# Mutating a nanobody against a viral AP2 domain protein

The target was a viral AP2 domain protein: MSKLNEEHRNKISQSKMKHNGSNKHPKEYSAWKSMRNRCNNPNYHSYHRYGGRGIKVCDRWNDFNNFIEDIGTAPDKNYQLDRIDNNDDYKPNNCRWVTPKENANNRKKYNSKSGYTGVYFRKSKQKYEVNVAIDRKYKHIGVYKTLKEAVNARKEFIINYNKEYGTSLKYEEFVE

The starting binder was a nanobody, numbered sequentially along the chain shown: EVQLVESGGGLVQAGGSLRLSCVASGIDFGRSFLAWYRQPPGNERDWVATIFPSFKKAADSVKGRFTVSRDNAKNTLYLQMNSLEPEDTATYYCWDAFNDIWGQGTLVTVSS

A model of the two together, with the target as the first chain:
């Protein structure tokens, strides 16, 4: 009788311990759950973009407390969990907290694996799209097959635009 | 109103030549950033050549064979295509970058 009640209370206590993270760190716990669903639940709406691509969560993060220990708490409610390399797993050296604005800007910067301002790889086209900001509007300069062509095209456009219109738009050199 | 009209396309045998023309209206032609693109059947548009007042450049795939030029008096952009290959078969478009305006295209077919 007493041992059966003790085992039942222990199961309840263990269940409560598993949920203590959600009480203390509700934002982080929600992000942790969503991350695991994206990677591990084939019925989750975005699974095909994560687990379906082979994106995994490191074994250490099966425990929420280890997740918090490794990456810490979000600075405030607006921060989102982000992977530094979107083709790599959820793990301590590939994850960080970012604002929605930072996340959007980082996706633009890394969207095409380009690393060059105004040069974006479009997977559907298998081409590099080039834009230049002029008068607070993005002007489409062209679409190019290679990164080198795209970066050089942007450079040459900006040089000639500055010369023709007396502006000082910045450009980047292609680095082999 | 900005309008670009391509012409000069047609059927040509490999090794042959064609000159495409693009007549522009409604733009400051001499100061425009103009380009030729081509769309092979079932593919996306590819850059061919660009001309800007004191600058011109062609894609590596056509360098030495294609030459872009213009006649400011006639408001006409040209593409001289030499040593044509079957892989050059495409609809060729002229483009005004500053207005983001395309012509309707002219078909070039290169037979082997």
């Amino acid at each position: 009788m007493s041992k059966l009640n003790e085992e039942h209370r222990n199961k309840i206590s263990q269940s409560k311990m598993k949920h203590n993270g959600s009480n203390k760190h509700p934002k982080e716990y929600s992000a942790w759950k969503s991350m695991r669903n994206r990677c591990n639940n084939p019925n989750y709406h975005s699974y095909h973009r994560y687990g379906g691509r082979g994106i995994k969560v490191c074994d250490r993060w099966n425990d929420f407390n280890n997740f918090i220990e490794d990456i810490g708490t979000a600075p405030d409610k607006n921060y989102q969990l982000d992977r530094i390399d979107n083709n790599d797993d959820y793990k301590p050296n590939n994850c960080r907290w970012v604002t929605p604005k930072e996340n959007a800007n980082n996706r633009k910067k890394y969207n095409s694996k380009s690393g060059y301002t105004g040069v974006y790889f479009r997977k559907s086209k298998q081409k590099y799209e080039v834009n230049v900001a002029i008068d607070r509007k993005y002007k489409h300069i062209g679409v190019y097959k290679t990164l080198k062509e795209a970066v050089n095209a942007r450079k040459e456009f900006i040089i000639n635009y500055n010369k023709e219109y007396g502006t000082s738009l910045k450009y980047e050199e292609f680095v082999e | 109103e900005v309008q670009l009209v391509e012409s000069g396309g047609g059927l040509v045998q490999a090794g042959g030549s064609l000159r495409l023309s693009c007549v522009a209206s409604g733009i400051d032609f001499g100061r425009s950033f103009l380009a030729w693109y081509r769309q092979p059947p079932g593919n996306e548009r590819d850059w061919v050549a660009t001309i800007f007042p004191s600058f011109k450049k062609a894609a590596d795939s056509v360098k030495g064979r294609f030459t872009v030029s213009r006649d400011n008096a006639k408001n006409t952009l040209y593409l001289q295509m030499n040593s044509l290959e079957p892989e050059d078969t495409a609809t060729y478009y002229c483009w005004d970058a500053f207005n983001d305006i395309w012509g309707q295209g002219t078909l070039v077919t290169v037979s082997s």

Every structure and outcome here reflects a computed view of the interface, not a laboratory measurement.

## The binder's loops along the target helix

Step 1 changed binder phenylalanine 52 to leucine, lysine 57 to arginine, alanine 59 to arginine and phenylalanine 98 to methionine. In CDR2, Phe52 had rested against target Asn160 and Tyr161, Lys57 had formed a salt bridge with target Glu156, and Ala59 had grazed target Glu149. In CDR3, Phe98 had met target Phe157 and Tyr161. According to the prediction, these mutations decreased binding. The variant could not be placed reliably, so the starting design remained the baseline, the best design so far and the parent of the next variant.

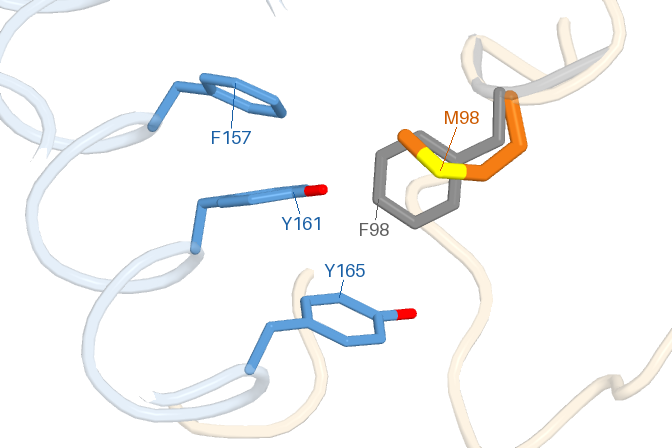
Binder phenylalanine 98 (old side chain, gray) to methionine (new, orange) is overlaid on the baseline pose beside target Phe157, Tyr161 and Tyr165 (blue). Dashes in these pictures mark polar contacts in a single prediction; the text follows the consensus of the predictions, so the two can differ.

Step 2 changed binder serine 54 to alanine in CDR2, where the serine had brushed target Asn160 and Lys163. Relative to the baseline, this seemed to disfavor the modelled complex. No dependable pose emerged, and such faint contacts did not explain the cost of removing a hydroxyl.

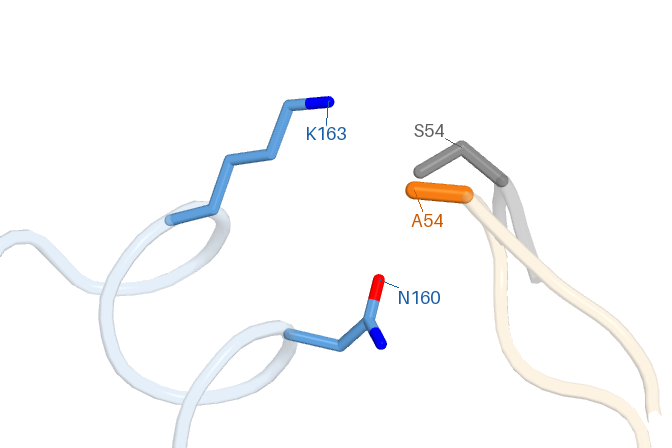
Binder serine 54 to alanine is overlaid near target Asn160 and Lys163.

Step 3 changed binder phenylalanine 98 to leucine, replacing the ring that lay against target Phe157 and Tyr161. Predicted binding worsened, and the binder's placement was uncertain. Leucine is hydrophobic too, but its branched side chain probably fitted these aromatic neighbors less well than a broad, flat ring.

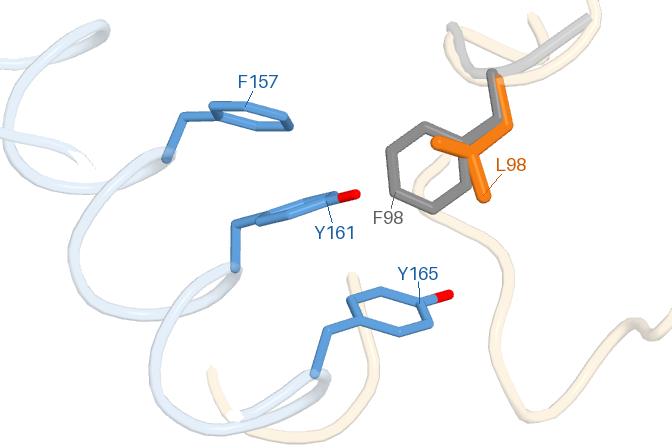
Binder phenylalanine 98 to leucine is overlaid near target Phe157, Tyr161 and Tyr165.

Step 4 changed binder arginine 31 to tryptophan in CDR1, where the arginine had leaned on target Tyr165. For the complex, this was computed to be an affinity-reducing change. No new contacts could be assigned, but the site may have preferred a flexible, charged side chain to a rigid indole.

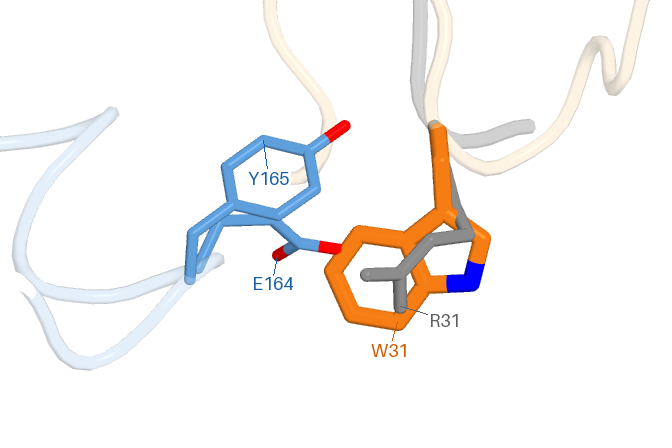
Binder arginine 31 to tryptophan is overlaid near target Glu164 and Tyr165.

Step 5 changed binder phenylalanine 33 to glycine, phenylalanine 52 to leucine, proline 53 to aspartate and serine 54 to asparagine. Phe33, in CDR1, had covered target Ile141 and Phe157. The others had lined the target helix, with Pro53 against target Glu164. The structural model indicated decreased binding and offered no trustworthy pose. Lost aromatic surface or an acid facing target Glu164 could each have contributed.

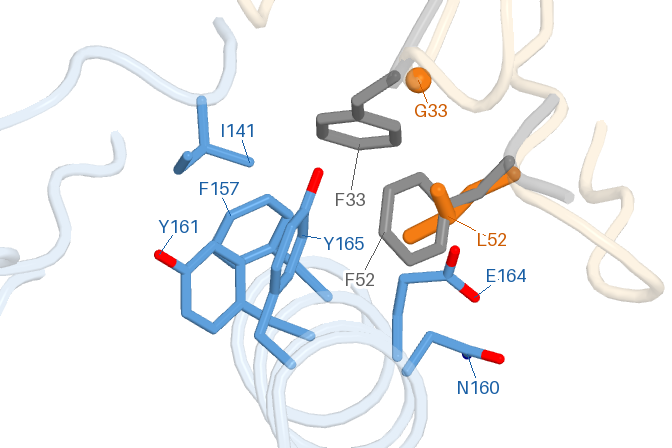
Binder phenylalanine 52 to leucine and phenylalanine 33 to glycine are overlaid near target Ile141, Phe157, Asn160 and Tyr161.

Step 6 changed binder phenylalanines 52 and 98 to glycine. Between them, the rings had covered target Phe157, Asn160 and Tyr161. Compared with the baseline, complex formation was predicted to be less favorable, with no settled arrangement. Glycine has no side chain, so the mutations likely removed packing while loosening both loops.

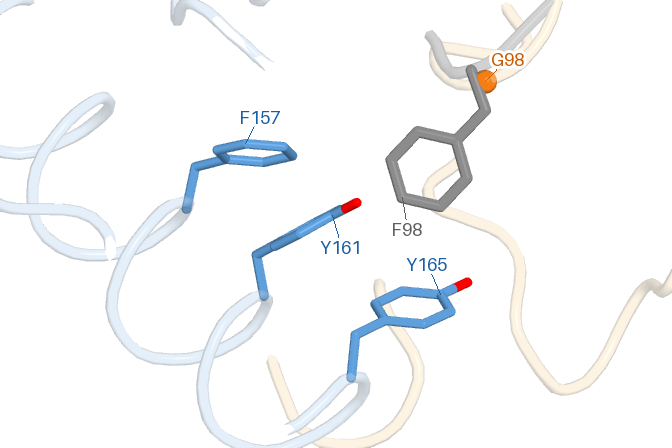
Binder phenylalanine 98 to glycine is overlaid near target Phe157, Tyr161 and Tyr165.

## The binder's loops between helix and strand

Step 7 changed binder arginine 31 to lysine, phenylalanine 52 to leucine, alanine 97 to glycine and phenylalanine 98 to leucine. Arg31 and the rings had engaged the target helix's aromatic face, while Ala97 in CDR3 had skimmed His140 on a target strand. The computed verdict was poorer binding. Without a reliable pose the effects could not be separated, although Leu98 had already been unfavorable alone.

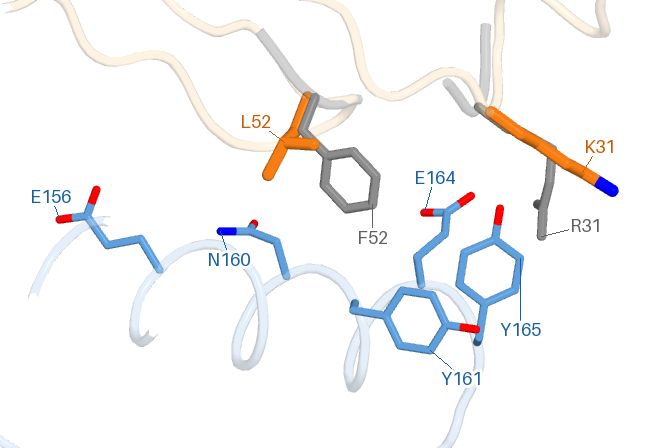
Binder phenylalanine 52 to leucine and arginine 31 to lysine are overlaid near target Asn160, Tyr161, Glu164 and Tyr165.

Step 8, still from the starting design, changed binder serine 54 to alanine and alanine 97 to glycine. Ser54 had made glancing contact with target Asn160 and Lys163, and Ala97 with target His140. The pair was predicted to enhance affinity greatly and became the baseline.

The binder shifted on the target. Ala54 lightly touched target Asn160 and Glu164, and the Gly97 backbone hydrogen-bonded to target Lys139. Binder Ser32 gained a backbone hydrogen bond to target Tyr165, and binder Glu44 a salt bridge to target Arg122. Binder Tyr37 moved its hydrogen bond from the backbone of target Val143 to that of His140, while binder Phe33 left target Ile141 and binder Asp46 lost its salt bridge to target Lys127. Glycine may have let CDR3 approach the strand, but it was never tested alone. Since Ala54 alone had been unfavorable, the gain belonged to the pair.

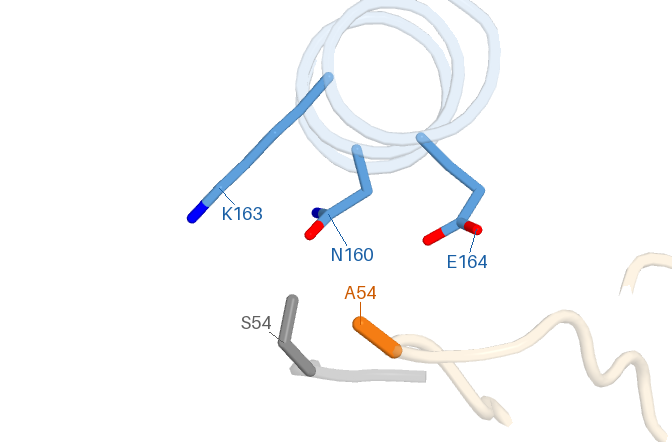
Binder serine 54 to alanine is shown with target Asn160, Lys163 and Glu164.

## The aromatic face of the helix and its acidic neighbors

Step 9 changed binder phenylalanine 52 to tyrosine and phenylalanine 55 to isoleucine, both in CDR2. Phe52 by now sat among target Phe157, Asn160, Tyr161, Glu164 and Tyr165, and Phe55 against target Glu156, Phe157 and Asn160. According to the model, binding decreased sharply, leaving no credible pose. The enclosed site may have lacked room for a hydroxyl, or isoleucine may have covered the helix poorly.

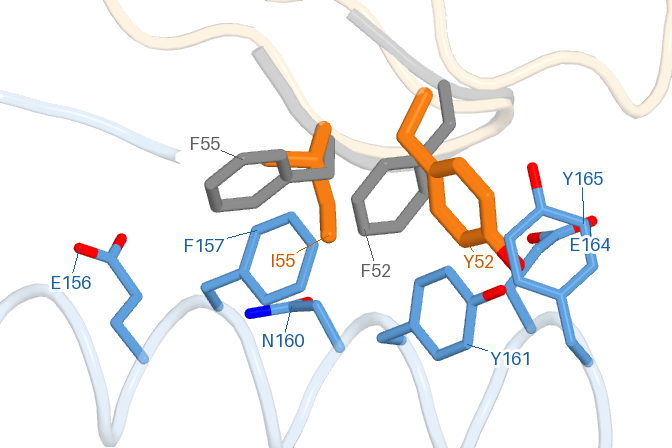
Binder phenylalanine 52 to tyrosine and phenylalanine 55 to isoleucine are overlaid near target Glu156, Phe157, Asn160 and Tyr161.

Step 10 changed binder phenylalanine 52 to proline, lysine 57 to threonine, glycine 97 to leucine and aspartate 100 to glutamate. Phe52 had nestled against the helix, Lys57 had met target Tyr144 and Glu156, Gly97 had bonded to target Lys139, and Asp100 in CDR3 had grazed target Lys137 and Lys139. Relative to the baseline, the modelled complex was strongly disfavored. Its geometry was unresolved, but losing the ring and crowding the strand were both plausible causes.

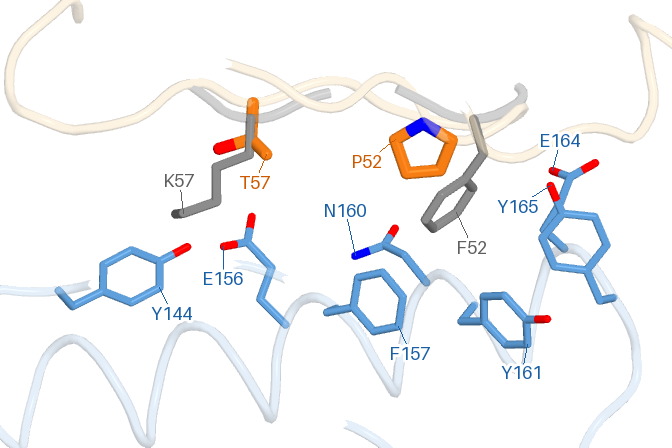
Binder phenylalanine 52 to proline and lysine 57 to threonine are overlaid near target Tyr144, Glu156, Phe157 and Tyr161.

Step 11 changed binder arginine 31 to methionine and serine 32 to arginine. Arg31 had held target Glu164 through a salt bridge and a hydrogen bond, and the backbones of both CDR1 residues had bonded to target Tyr165. Predicted binding worsened greatly, with no clear placement. Methionine cannot form a salt bridge, and a positive charge one position along apparently did not compensate.

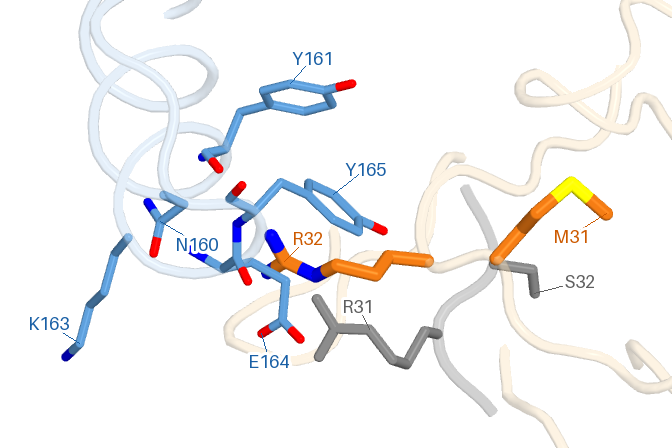
Binder arginine 31 to methionine and serine 32 to arginine are overlaid near target Tyr161, Glu164 and Tyr165.

Step 12 changed binder proline 53 to arginine and lysine 57 to phenylalanine. Pro53 had rested on target Glu164, while Lys57 had lain against target Tyr144 and paired with Glu156. The variant was expected to have much lower affinity and yielded no dependable structure. Either bulky replacement might have crowded the interface, however suitable an arginine near a glutamate looked on paper.

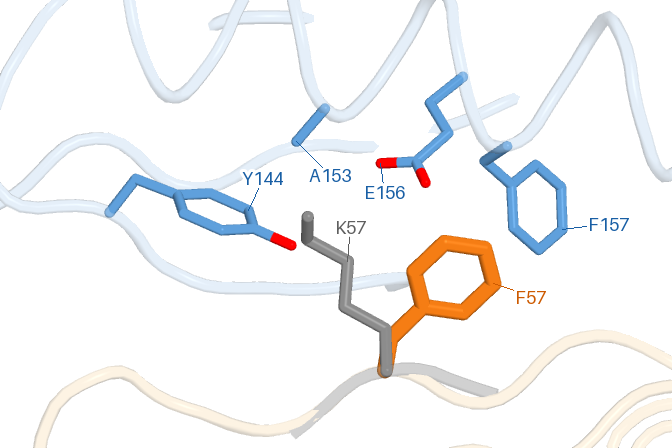
Binder lysine 57 to phenylalanine is overlaid near target Tyr144, Ala153, Glu156 and Phe157.

Step 13 changed binder phenylalanine 33 to proline, phenylalanine 52 to methionine, proline 53 to valine and phenylalanine 98 to valine. The rings had collectively covered target Phe157, Tyr161 and Tyr165, with Pro53 beside target Glu164. The model indicated a large decrease in binding and could not position the binder reliably. Removing so much aromatic surface was a likely cause, though no single mutation could be blamed.

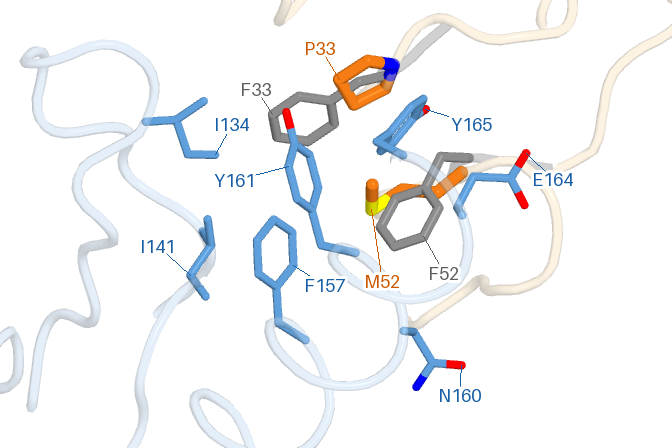
Binder phenylalanine 52 to methionine and phenylalanine 33 to proline are overlaid near target Ile141, Phe157, Tyr161 and Tyr165.

Step 14 changed binder phenylalanine 98 to leucine, this time from the shifted pose, where the ring met target Tyr161 and Tyr165. Against the baseline, complex formation was predicted to be far less favorable, and the pose was uncertain. Together with step 3, this suggested that the ring mattered in both arrangements.

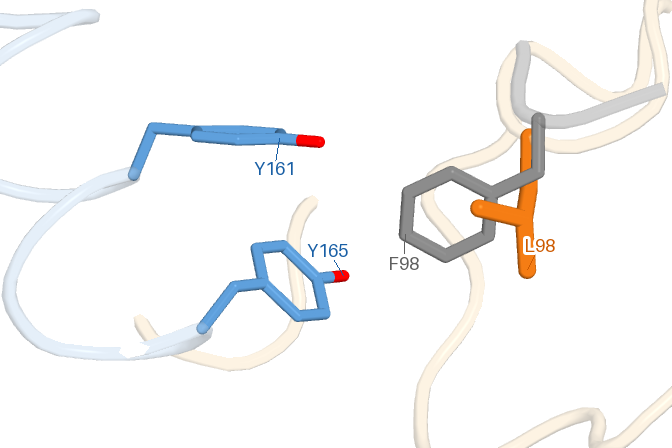
Binder phenylalanine 98 to leucine is overlaid near target Tyr161 and Tyr165.

## The surface around target Tyr144, Glu156 and Phe157

Step 15 changed binder phenylalanine 55 to asparagine, at the site lying across target Glu156, Phe157 and Asn160. The computed verdict was much poorer binding, so the step 8 design remained the baseline. No new contacts could be trusted, but a small polar amide probably could not replace the ring's nonpolar packing.

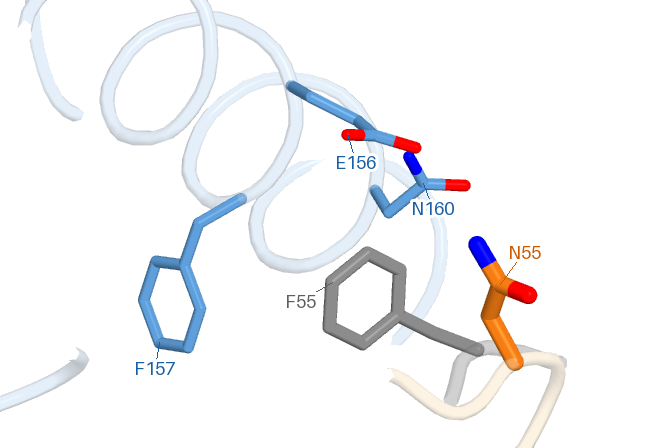
Binder phenylalanine 55 to asparagine is overlaid near target Glu156, Phe157 and Asn160.

Step 16 changed binder lysine 57 to serine. The lysine had leaned on target Tyr144 and formed a salt bridge with target Glu156. For the complex, this was predicted to be a strongly affinity-enhancing change, and it was carried forward.

Ser57 stayed against target Tyr144 and now hydrogen-bonded to it. Binder Arg31 gained packing against target Glu164 and Tyr165, and binder Phe33 against target Lys139. The hydrogen bonds from binder Ser32 to target Tyr165 and from binder Tyr37 to the backbone of target His140 disappeared, as did the packing of binder Trp95 on target Lys139. A salt bridge can contribute little once the costs of shedding water and immobilizing a long side chain are paid, which may be why a short hydroxyl served better.

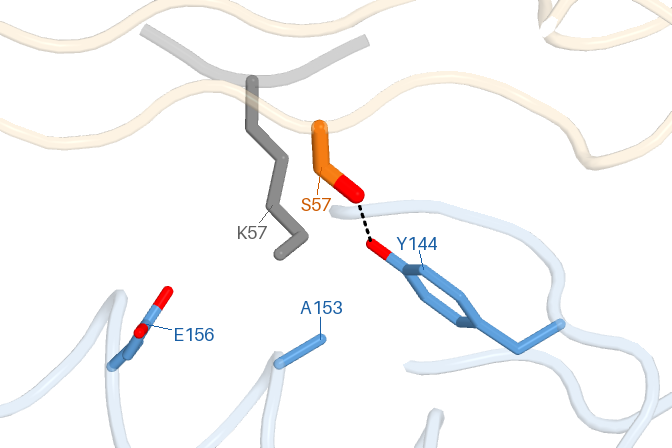
Binder lysine 57 to serine is shown with target Tyr144, Ala153 and Glu156.

Step 17 changed binder phenylalanine 33 to tyrosine, phenylalanine 52 to tryptophan, phenylalanine 55 to leucine and tryptophan 95 to asparagine. Phe33 had touched target Lys139, Ile141 and Phe157, and Phe52 the helix's aromatic face. Phe55 had met target Ile141, Glu156 and Phe157, while Trp95 in CDR3 had only brushed target His140. According to the prediction, binding fell steeply, with no stable placement. Larger rings may have overfilled their sites, or the loss of the Phe55 ring may have dominated.

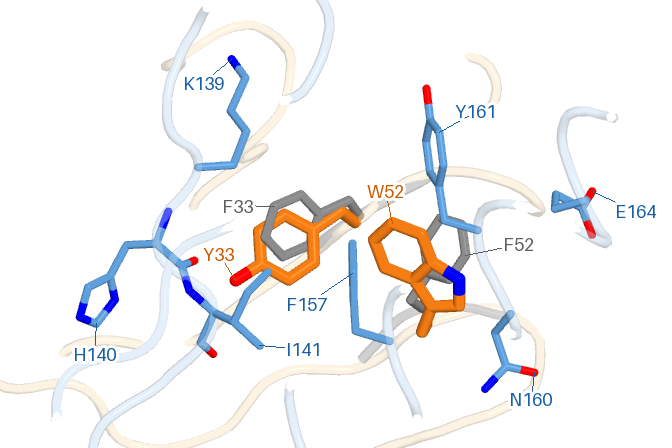
Binder phenylalanine 52 to tryptophan and phenylalanine 33 to tyrosine are overlaid near target Lys139, Ile141, Phe157 and Tyr161.

Step 18 changed binder phenylalanine 33 to leucine, proline 53 to valine, lysine 56 to isoleucine and aspartate 100 to asparagine. Phe33 had spanned target Lys139, Ile141 and Phe157, and Pro53 had met target Glu164. Neither Lys56 in CDR2 nor Asp100 had made lasting contact. Relative to the baseline, the mutations seemed to favor the modelled complex, and all were kept. Leu33 retained the contact with target Phe157 and Val53 that with target Glu164, while Ile56 and Asn100 found no steady partner. These contacts did not explain the gain.

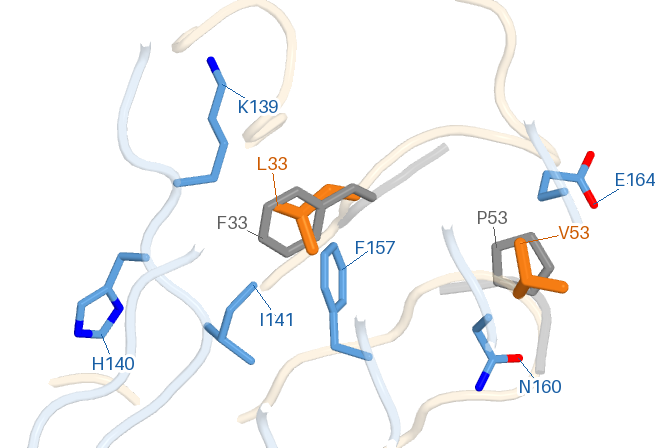
Binder phenylalanine 33 to leucine and proline 53 to valine are shown with target Lys139, Ile141, Phe157 and Glu164.

## The whole interface

The best design came from step 18 and was predicted to bind far better than the start. It carried Leu33, Val53, Ala54, Ile56, Ser57, Gly97 and Asn100: EVQLVESGGGLVQAGGSLRLSCVASGIDFGRSLLAWYRQPPGNERDWVATIFVAFISAADSVKGRFTVSRDNAKNTLYLQMNSLEPEDTATYYCWDGFNNIWGQGTLVTVSS

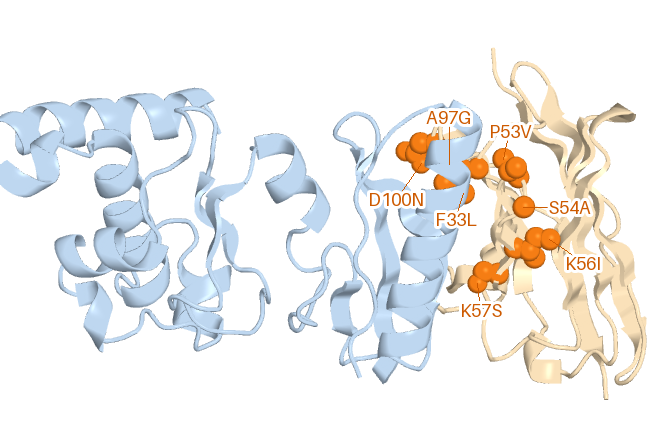
The final complex is shown with the target pale blue, the binder pale orange and the side chains that differ from the start as orange spheres.

The predictions favored phenylalanines at binder positions 52, 55 and 98, covering the target helix around Phe157, Tyr161 and Tyr165. Single mutations supported this at 55 and 98, whereas 52 was only changed alongside others. They also favored binder Arg31 against target Glu164 and Tyr165, and a small hydroxyl-bearing serine at 57 facing target Tyr144. Binder Ala54 and Gly97 were favored together, their backbones ultimately bonding to target Asn160 and Lys139 respectively, while aliphatic side chains were accommodated at binder 33 and 53.

The framework contributed contacts that no mutation tested. Binder Tyr37 and Trp47 lay along the target strand from His140 to Tyr144, and acidic binder Glu44 and Asp46 met the basic patch of target Arg122 and Lys125.

The predictions argued against leucine at binder 98, asparagine at 55, tryptophan at 31 and alanine at 54 on its own. Less directly, they discouraged replacing Phe52 or placing bulky side chains at binder 57 and 97.